Nanobody mutations at the W37 face of an Mth938-like domain

W37 was the residue that stood out on this target surface: a broad, exposed tryptophan in a loop, with the positively charged R23 nearby. Around them lay F11, H42, L69, T118 and C119, a patch that mixed greasy, polar and charged character. The target was a bacterial Mth938-like domain-containing protein, and the binder was a nanobody, a single antibody domain that reaches its target mainly through three loops, CDR1, CDR2 and CDR3. Nothing described here was made or tested in a laboratory; the structures and the binding effects are all computed predictions.

Target sequence: MDEVRVGNYRFGEVEVDGRPFRRDLKIVRGRVREGWWRDRGHAVGEADLVDVIEARPAVLVLGTGASGLMRPDPGLEEALAAREIRLEALPSARAVERFNELCREMGAERVALAIHLTC

Starting nanobody: QVQLVESGGGLVQPGGRLRLSCAASGFTFSKAKLQWYRQSPGTERELVAAIADDADFQDYGDSVKGRFTISRDNAKTTVYLEMNSLKPEDTATYYCSADYPYDQYWGRGTQVTVSS

In silico complex, binder last:
């Protein structure tokens, strides 16, 4: 059984299981979904996370960009909490580390990642 | 038909300045995320600067922070890279890129050479 591993984050790039990705992505139930597009590049709302919400993870780790500039919409954390999803929003390098920690603790099926790689 | 055309490259001495331009057409420019990448022979392509659809949101690779500035002009459908305090290590082909729903578009690049 191979757990998904995320690493080697740098401005505009992240590796998942040794494969480099240069577009924003999500990991949902251990599966990579490349090409995470948001209507506003600097923000994230419920509409940007429908697949995450439907998968019902215990935790969503949100990578907010290299300098942490992406902002969760007001009320997003509360909306996720109402669905029993804990939001952890962190600058993307820290989000990578945190995602791996949580996957070790509770298994990849219970943790989602949504990561913004740039600004 | 999508086009991204870079210009403004050239030969410059260390400490010099250059301004790159990338004229875009064929997509909704105001909705795109714009980036500048660079690549030297024998290396991987490196993200240098990125600017969101909201121009107030921008970020830079560590090696260029404080020296390079990305900007966009939606009326002219053009993205810029202002390069100051140029170093020999900045020598590369510079590529304009646009990330747009479902697609990423690339220019052909413009050469920047920093040499005495």

Residues were numbered sequentially along each chain. In the starting model, binder P101 in CDR3 lay against target W37, while D99 paired with R23. In CDR2, F57 covered H42 and L69, and D59 touched F11 and C119 and hydrogen-bonded to S67. K33 in CDR1 paired with D24 but sat near the like-charged R38. From the framework, E44 paired with R10 and L47 rested on F11. Each variant was compared with the baseline, meaning the best design so far.

Variant 1 combined the mutations K33E (CDR1), F57G (CDR2) and Q104E (CDR3). It was predicted to bind worse than the baseline, which stayed unchanged. K33 had paired with D24; E33 instead hydrogen-bonded to T118 and touched C119. F57 had covered H42 and L69, whereas G57 only grazed L69 and C119. Q104 had brushed R23, and E104 held no lasting contact. Elsewhere, D99 lost its salt bridge with R23. The missing side chain at position 57 may have contributed, but the mutations were not separated here.

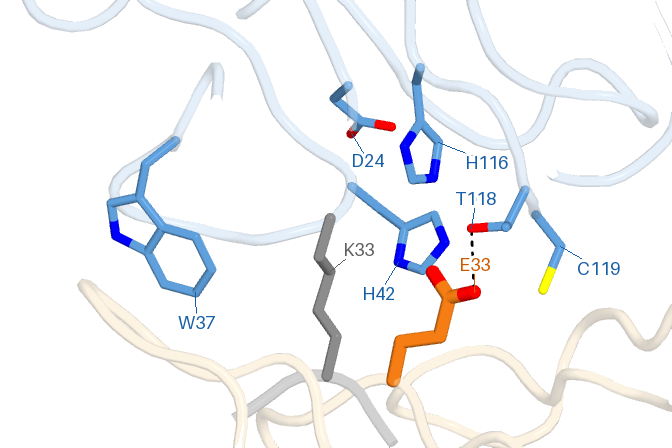
K33E in close-up, with the old side chain in gray, the new one in orange and target residues D24, W37, H42, H116, T118 and C119 in blue. Dashes in these pictures mark polar contacts in a single prediction; a bond that most other predictions lack is treated as absent in the text.

Variant 2 carried A52G, D54Q and F57H, all in CDR2. It was predicted to bind far worse, and the baseline was kept. Before the change, A52 lightly touched C119, D54 lay against H42, and F57 covered H42 and L69. The model of the variant gave no dependable placement, so its new contacts could not be read. Histidine is more polar than phenylalanine and may have suited L69 less well, though any of the mutations could have been responsible.

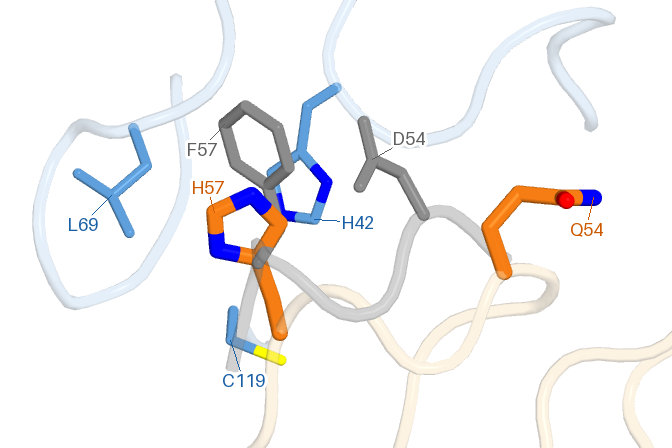
F57H and D54Q in close-up, with target residues H42, L69 and C119.

Variant 3 was the single mutation D59Y in CDR2. It was predicted to bind far worse, so D59 stayed. The aspartate had touched F11 and C119 and hydrogen-bonded to S67. With tyrosine, the predicted complex lost any reliable arrangement. A likely reason is that a large aromatic ring replaced a small, charged side chain in a spot already occupied by close contacts.

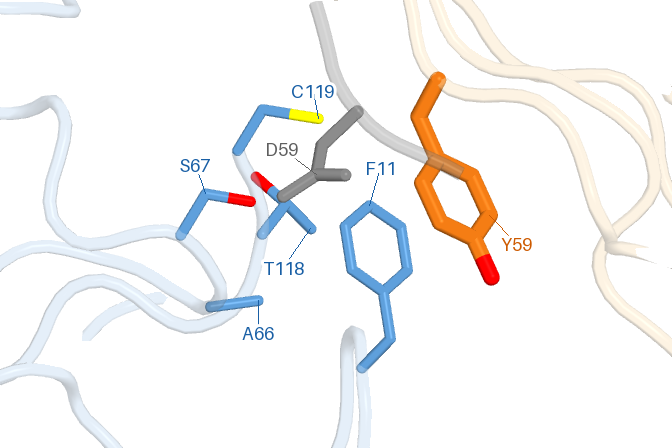
D59Y in close-up, with target residues F11, A66, S67, T118 and C119.

Variant 4 changed D99 in CDR3 to leucine, D99L. Binding was predicted to be far worse, and the mutation was dropped. D99 had formed a salt bridge with R23. Leucine carries no charge and could not replace that pairing, which probably explains much of the loss. The variant's own pose was too uncertain to show what L99 did instead.

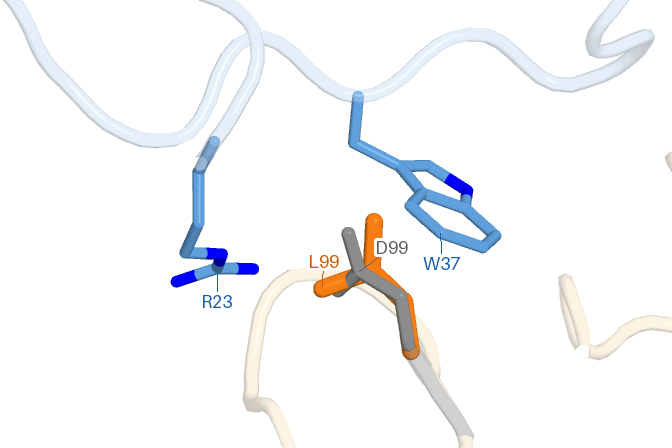
D99L in close-up, with the variant laid onto the earlier design's pose and target residues R23 and W37.

Variant 5 tested Y102V, also in CDR3. It was predicted to bind far worse than the baseline, which was retained. Y102 had made only light contact with R23, and no trustworthy position emerged for V102. Valine lacks tyrosine's polar hydroxyl group and may have been a poorer neighbor for a charged arginine. Even so, so slight a contact did not account for so large a predicted loss.

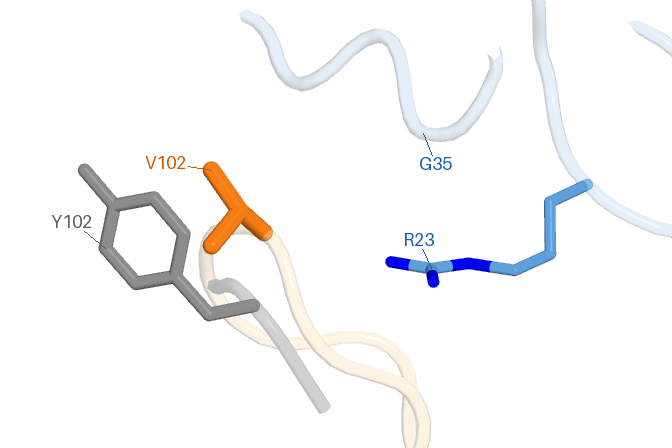
Y102V in close-up, with target residues R23 and G35.

Variant 6 joined K33Y in CDR1 to D99E and P101L in CDR3. The combination was predicted to bind far worse and was not carried forward. In the baseline, K33 paired with D24, D99 paired with R23, and P101 lay against W37. The variant had no settled pose, so the fate of these contacts was unknown. K33Y removed a charge that had faced D24, a possible cost, but D99E and P101L could equally have mattered.

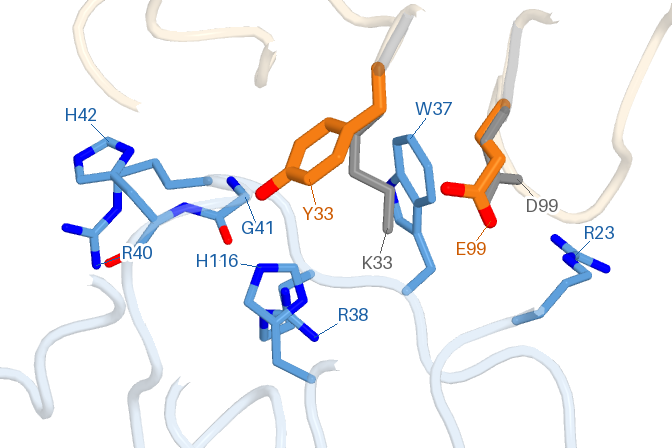
K33Y and D99E in close-up, with the variant laid onto the earlier design's pose and target residues R23, W37, R38, R40, G41, H42 and H116.

Variant 7 made the CDR2 mutation F57G by itself. It was predicted to bind worse, and F57 remained in the baseline. The phenylalanine had covered H42 and L69; glycine left only a faint touch on C119. Because glycine has no side chain beyond hydrogen, the simplest inference is that nonpolar contact was lost. This isolated test also showed that F57G could have weakened variant 1.

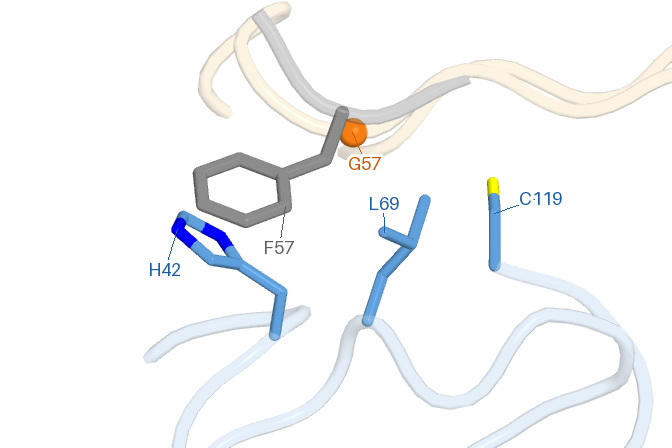
F57G in close-up, with target residues H42, L69 and C119.

Variant 8 replaced Q104, near the end of CDR3, with valine: Q104V. It was predicted to bind far worse, and the baseline did not change. Q104 had only brushed R23, and V104 could not be placed reliably. A nonpolar side chain may have been unwelcome beside the arginine's charge, although the original contact was too small to explain the full effect.

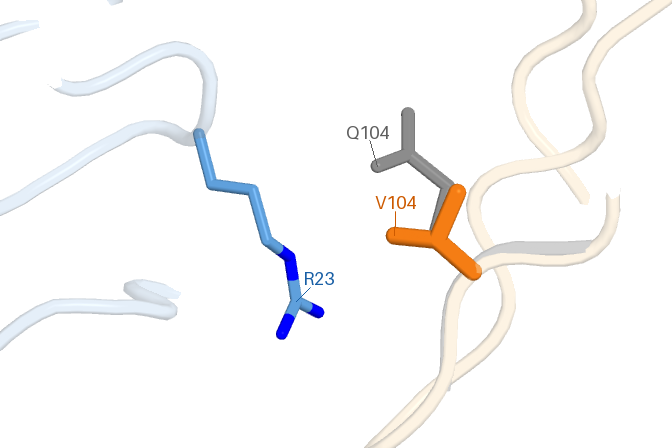
Q104V in close-up, with the variant laid onto the earlier design's pose and target residue R23.

Variant 9 brought together F57Y and D59Y in CDR2 and Y102F in CDR3. The set was predicted to bind far worse and was rejected. F57 had covered H42 and L69, D59 had touched F11 and C119 while bonding to S67, and Y102 had lightly met R23. No firm pose was obtained. D59Y had been similarly harmful alone in variant 3, so it may have been enough to cause the loss; F57Y and Y102F could not be judged separately.

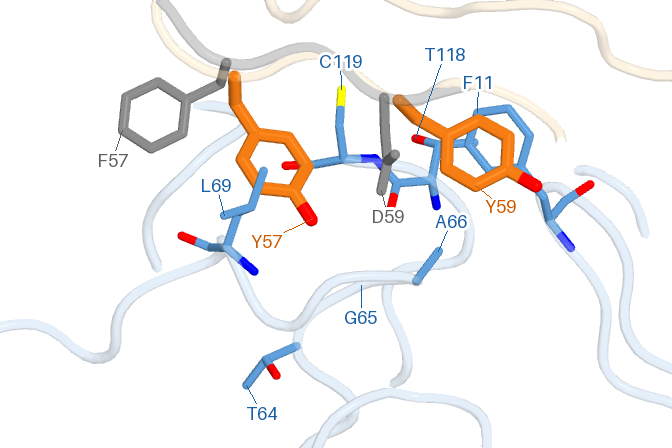
F57Y and D59Y in close-up, with the variant laid onto the earlier design's pose and target residues F11, T64, G65, A66, L69, T118 and C119.

Variant 10 was Q104D in CDR3. It was predicted to bind better and became the new baseline. Both Q104 and D104 only grazed R23, so the listed contacts did not explain the gain. One possibility is that the aspartate's negative charge suited the positively charged arginine even without a firm salt bridge.

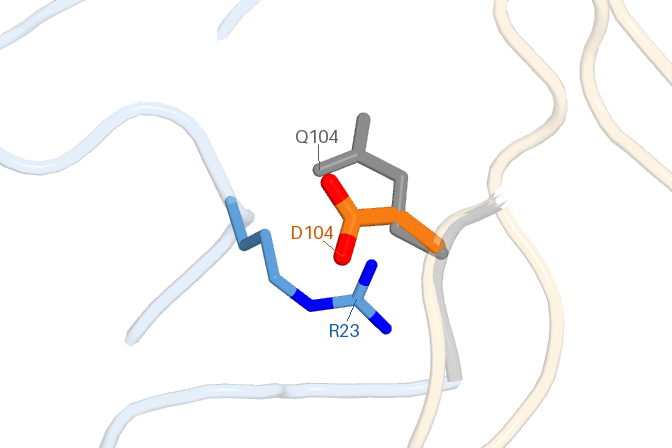
Q104D in close-up, with target residue R23.

Variant 11 introduced F57W in CDR2 on the Q104D baseline. It was predicted to bind far worse, so F57 was kept. In this baseline, F57 lay against H42; W57 still did so and also reached L69. The added contact therefore did not explain the result. Tryptophan's greater bulk may have been awkward here, but the model showed no clear clash.

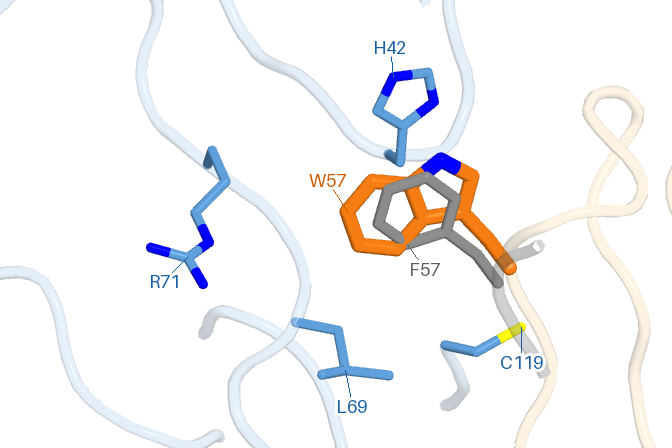
F57W in close-up, with target residues H42, L69, R71 and C119.

Variant 12 combined K33E in CDR1, F57I in CDR2 and Y102E in CDR3. It was predicted to bind better, and all its mutations joined the baseline. K33 had by then only grazed D24; E33 hydrogen-bonded to T118. F57 had rested on H42, while I57 covered H42, L69 and C119. Both Y102 and E102 touched R23 lightly. A50 moved from T118 to C119, and the backbone of D103 lost a hydrogen bond to R23. The compact, nonpolar isoleucine may have suited its mixed pocket, but the gain belonged to the set, not to any one mutation.

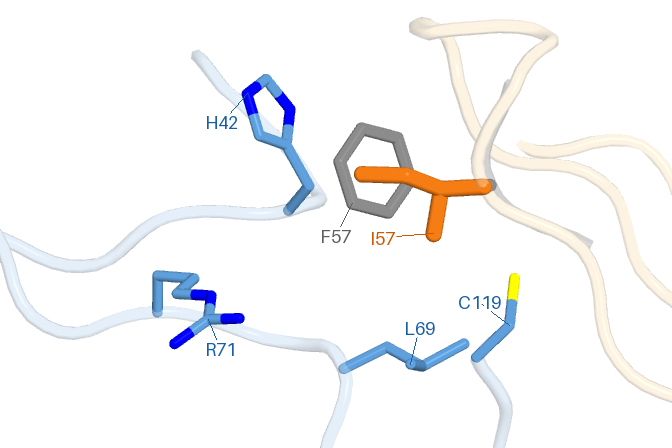
F57I in close-up, with target residues H42, L69, R71 and C119.

Variant 13 carried K31Q in CDR1 with A52P and D59M in CDR2. It was predicted to bind far worse, and none of these mutations was kept. K31 had grazed W37, a contact Q31 did not hold. A52 had lightly touched C119; P52 pressed on both H42 and C119. D59 had touched F11 and C119 and hydrogen-bonded to S67, including its backbone. M59 kept the nonpolar contacts and added A66, but lost the hydrogen bonds. D54 and I57 also came away from H42, and A50 from C119. Methionine's lack of charge was a plausible weakness, though the mutations were not tested apart.

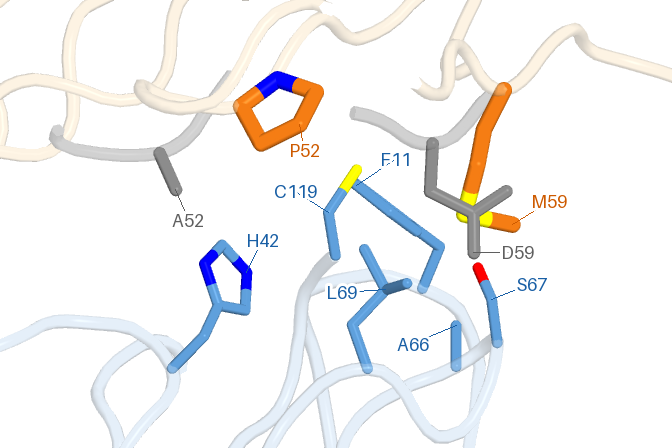
D59M and A52P in close-up, with target residues F11, H42, A66, S67, L69 and C119.

Variant 14 made the small CDR2 change D59E. Despite the conserved charge, it was predicted to bind far worse, and D59 was retained. The aspartate had touched F11 and C119 and hydrogen-bonded to the S67 side chain and backbone. E59 kept F11 and a bond to S67 and gained A66, but lost C119 and the bond to the S67 backbone. Nearby, A50 shifted from C119 to F11, and L47 left T118. The longer glutamate probably fitted this tight spot less well.

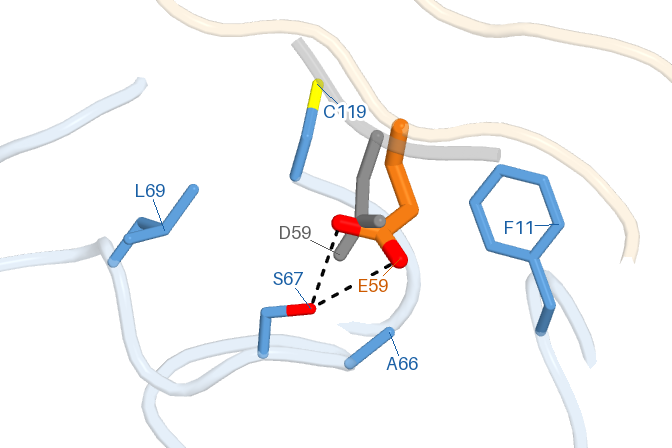
D59E in close-up, with target residues F11, A66, S67, L69 and C119.

Variant 15 grouped I57R and D59V in CDR2 with D104N in CDR3. It was predicted to bind far worse, leaving the baseline intact. I57 had covered H42, L69 and C119; D59 had contacted F11 and C119 and bonded to S67; D104 had brushed R23. None of the replacements could be placed with assurance. Losing the acid at position 59 may have been costly, as other replacements there suggested, but the separate effects remained unknown.

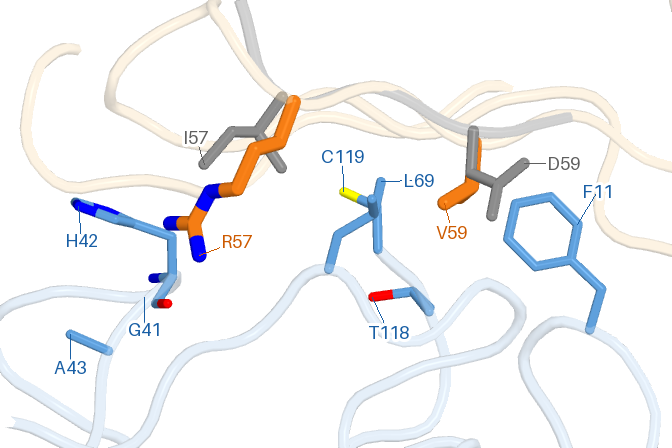
I57R and D59V in close-up, with the variant laid onto the earlier design's pose and target residues F11, G41, H42, A43, L69, T118 and C119.

Variant 16 was P101V in CDR3. It was predicted to bind better and was carried forward. P101 had lain against W37; V101 kept that contact, and its backbone hydrogen-bonded to R23. Y100 lost its own backbone bond to R23 but came to rest on W37. In CDR2, D53 gained contact with R40 and a hydrogen bond to the H42 backbone. Valine kept a nonpolar surface against the tryptophan, which may have helped, alongside the wider rearrangement.

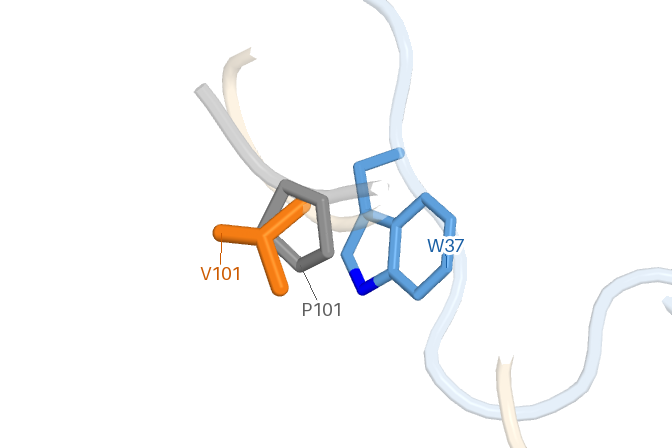
P101V in close-up, with target residue W37.

The best design overall was therefore variant 16, carrying K33E, F57I, Y102E, Q104D and P101V. It was predicted to bind far better than the starting nanobody.

Final nanobody: QVQLVESGGGLVQPGGRLRLSCAASGFTFSKAELQWYRQSPGTERELVAAIADDADIQDYGDSVKGRFTISRDNAKTTVYLEMNSLKPEDTATYYCSADYVEDDYWGRGTQVTVSS

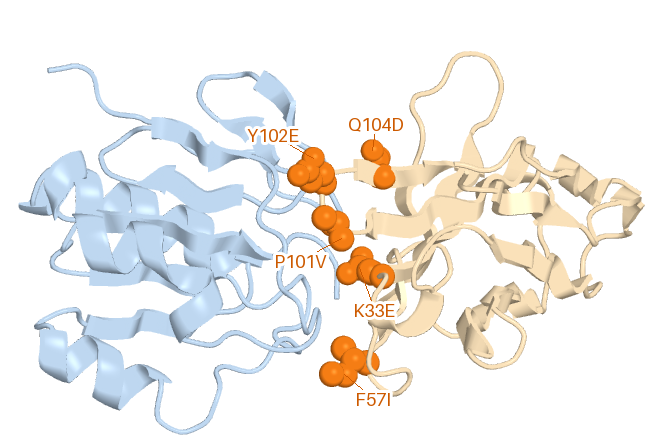
The whole final complex, with the target in pale blue, the binder in pale orange and the side chains that differ from the start as orange spheres.

For this target, the predictions favor a binder that places short acids precisely and covers the greasy surfaces with side chains of moderate size. Position 59 gave the firmest lesson. Aspartate suited F11, C119 and S67, while tyrosine and even glutamate, each tested alone, were predicted to be far worse. Methionine and valine also failed there, but in combinations.

Position 57 needs a nonpolar side chain over H42, L69 and C119. Glycine gave up too much contact, and tryptophan fared far worse despite keeping it. Isoleucine is the favored choice, with the caution that it arrived alongside K33E and Y102E. Histidine, tyrosine and arginine appeared only in losing combinations.

Facing R23, the predictions favor acids: D99 for its salt bridge, D104 for a lighter contact, and perhaps E102, which was never isolated. Uncharged, nonpolar replacements at these positions are best avoided; leucine at 99 and valine at 102 or 104 were each predicted to be far worse alone. At position 101, valine is favored against W37, with Y100 beside it. At position 33, glutamate can reach T118, though its own contribution remains uncertain.

The remaining support in the final model came from K31 paired with D39, E44 with R10, L47 on F11 and T118, A50 on C119, and D53 and D54 around H42. These are sensible contacts to preserve, but their individual importance was not established.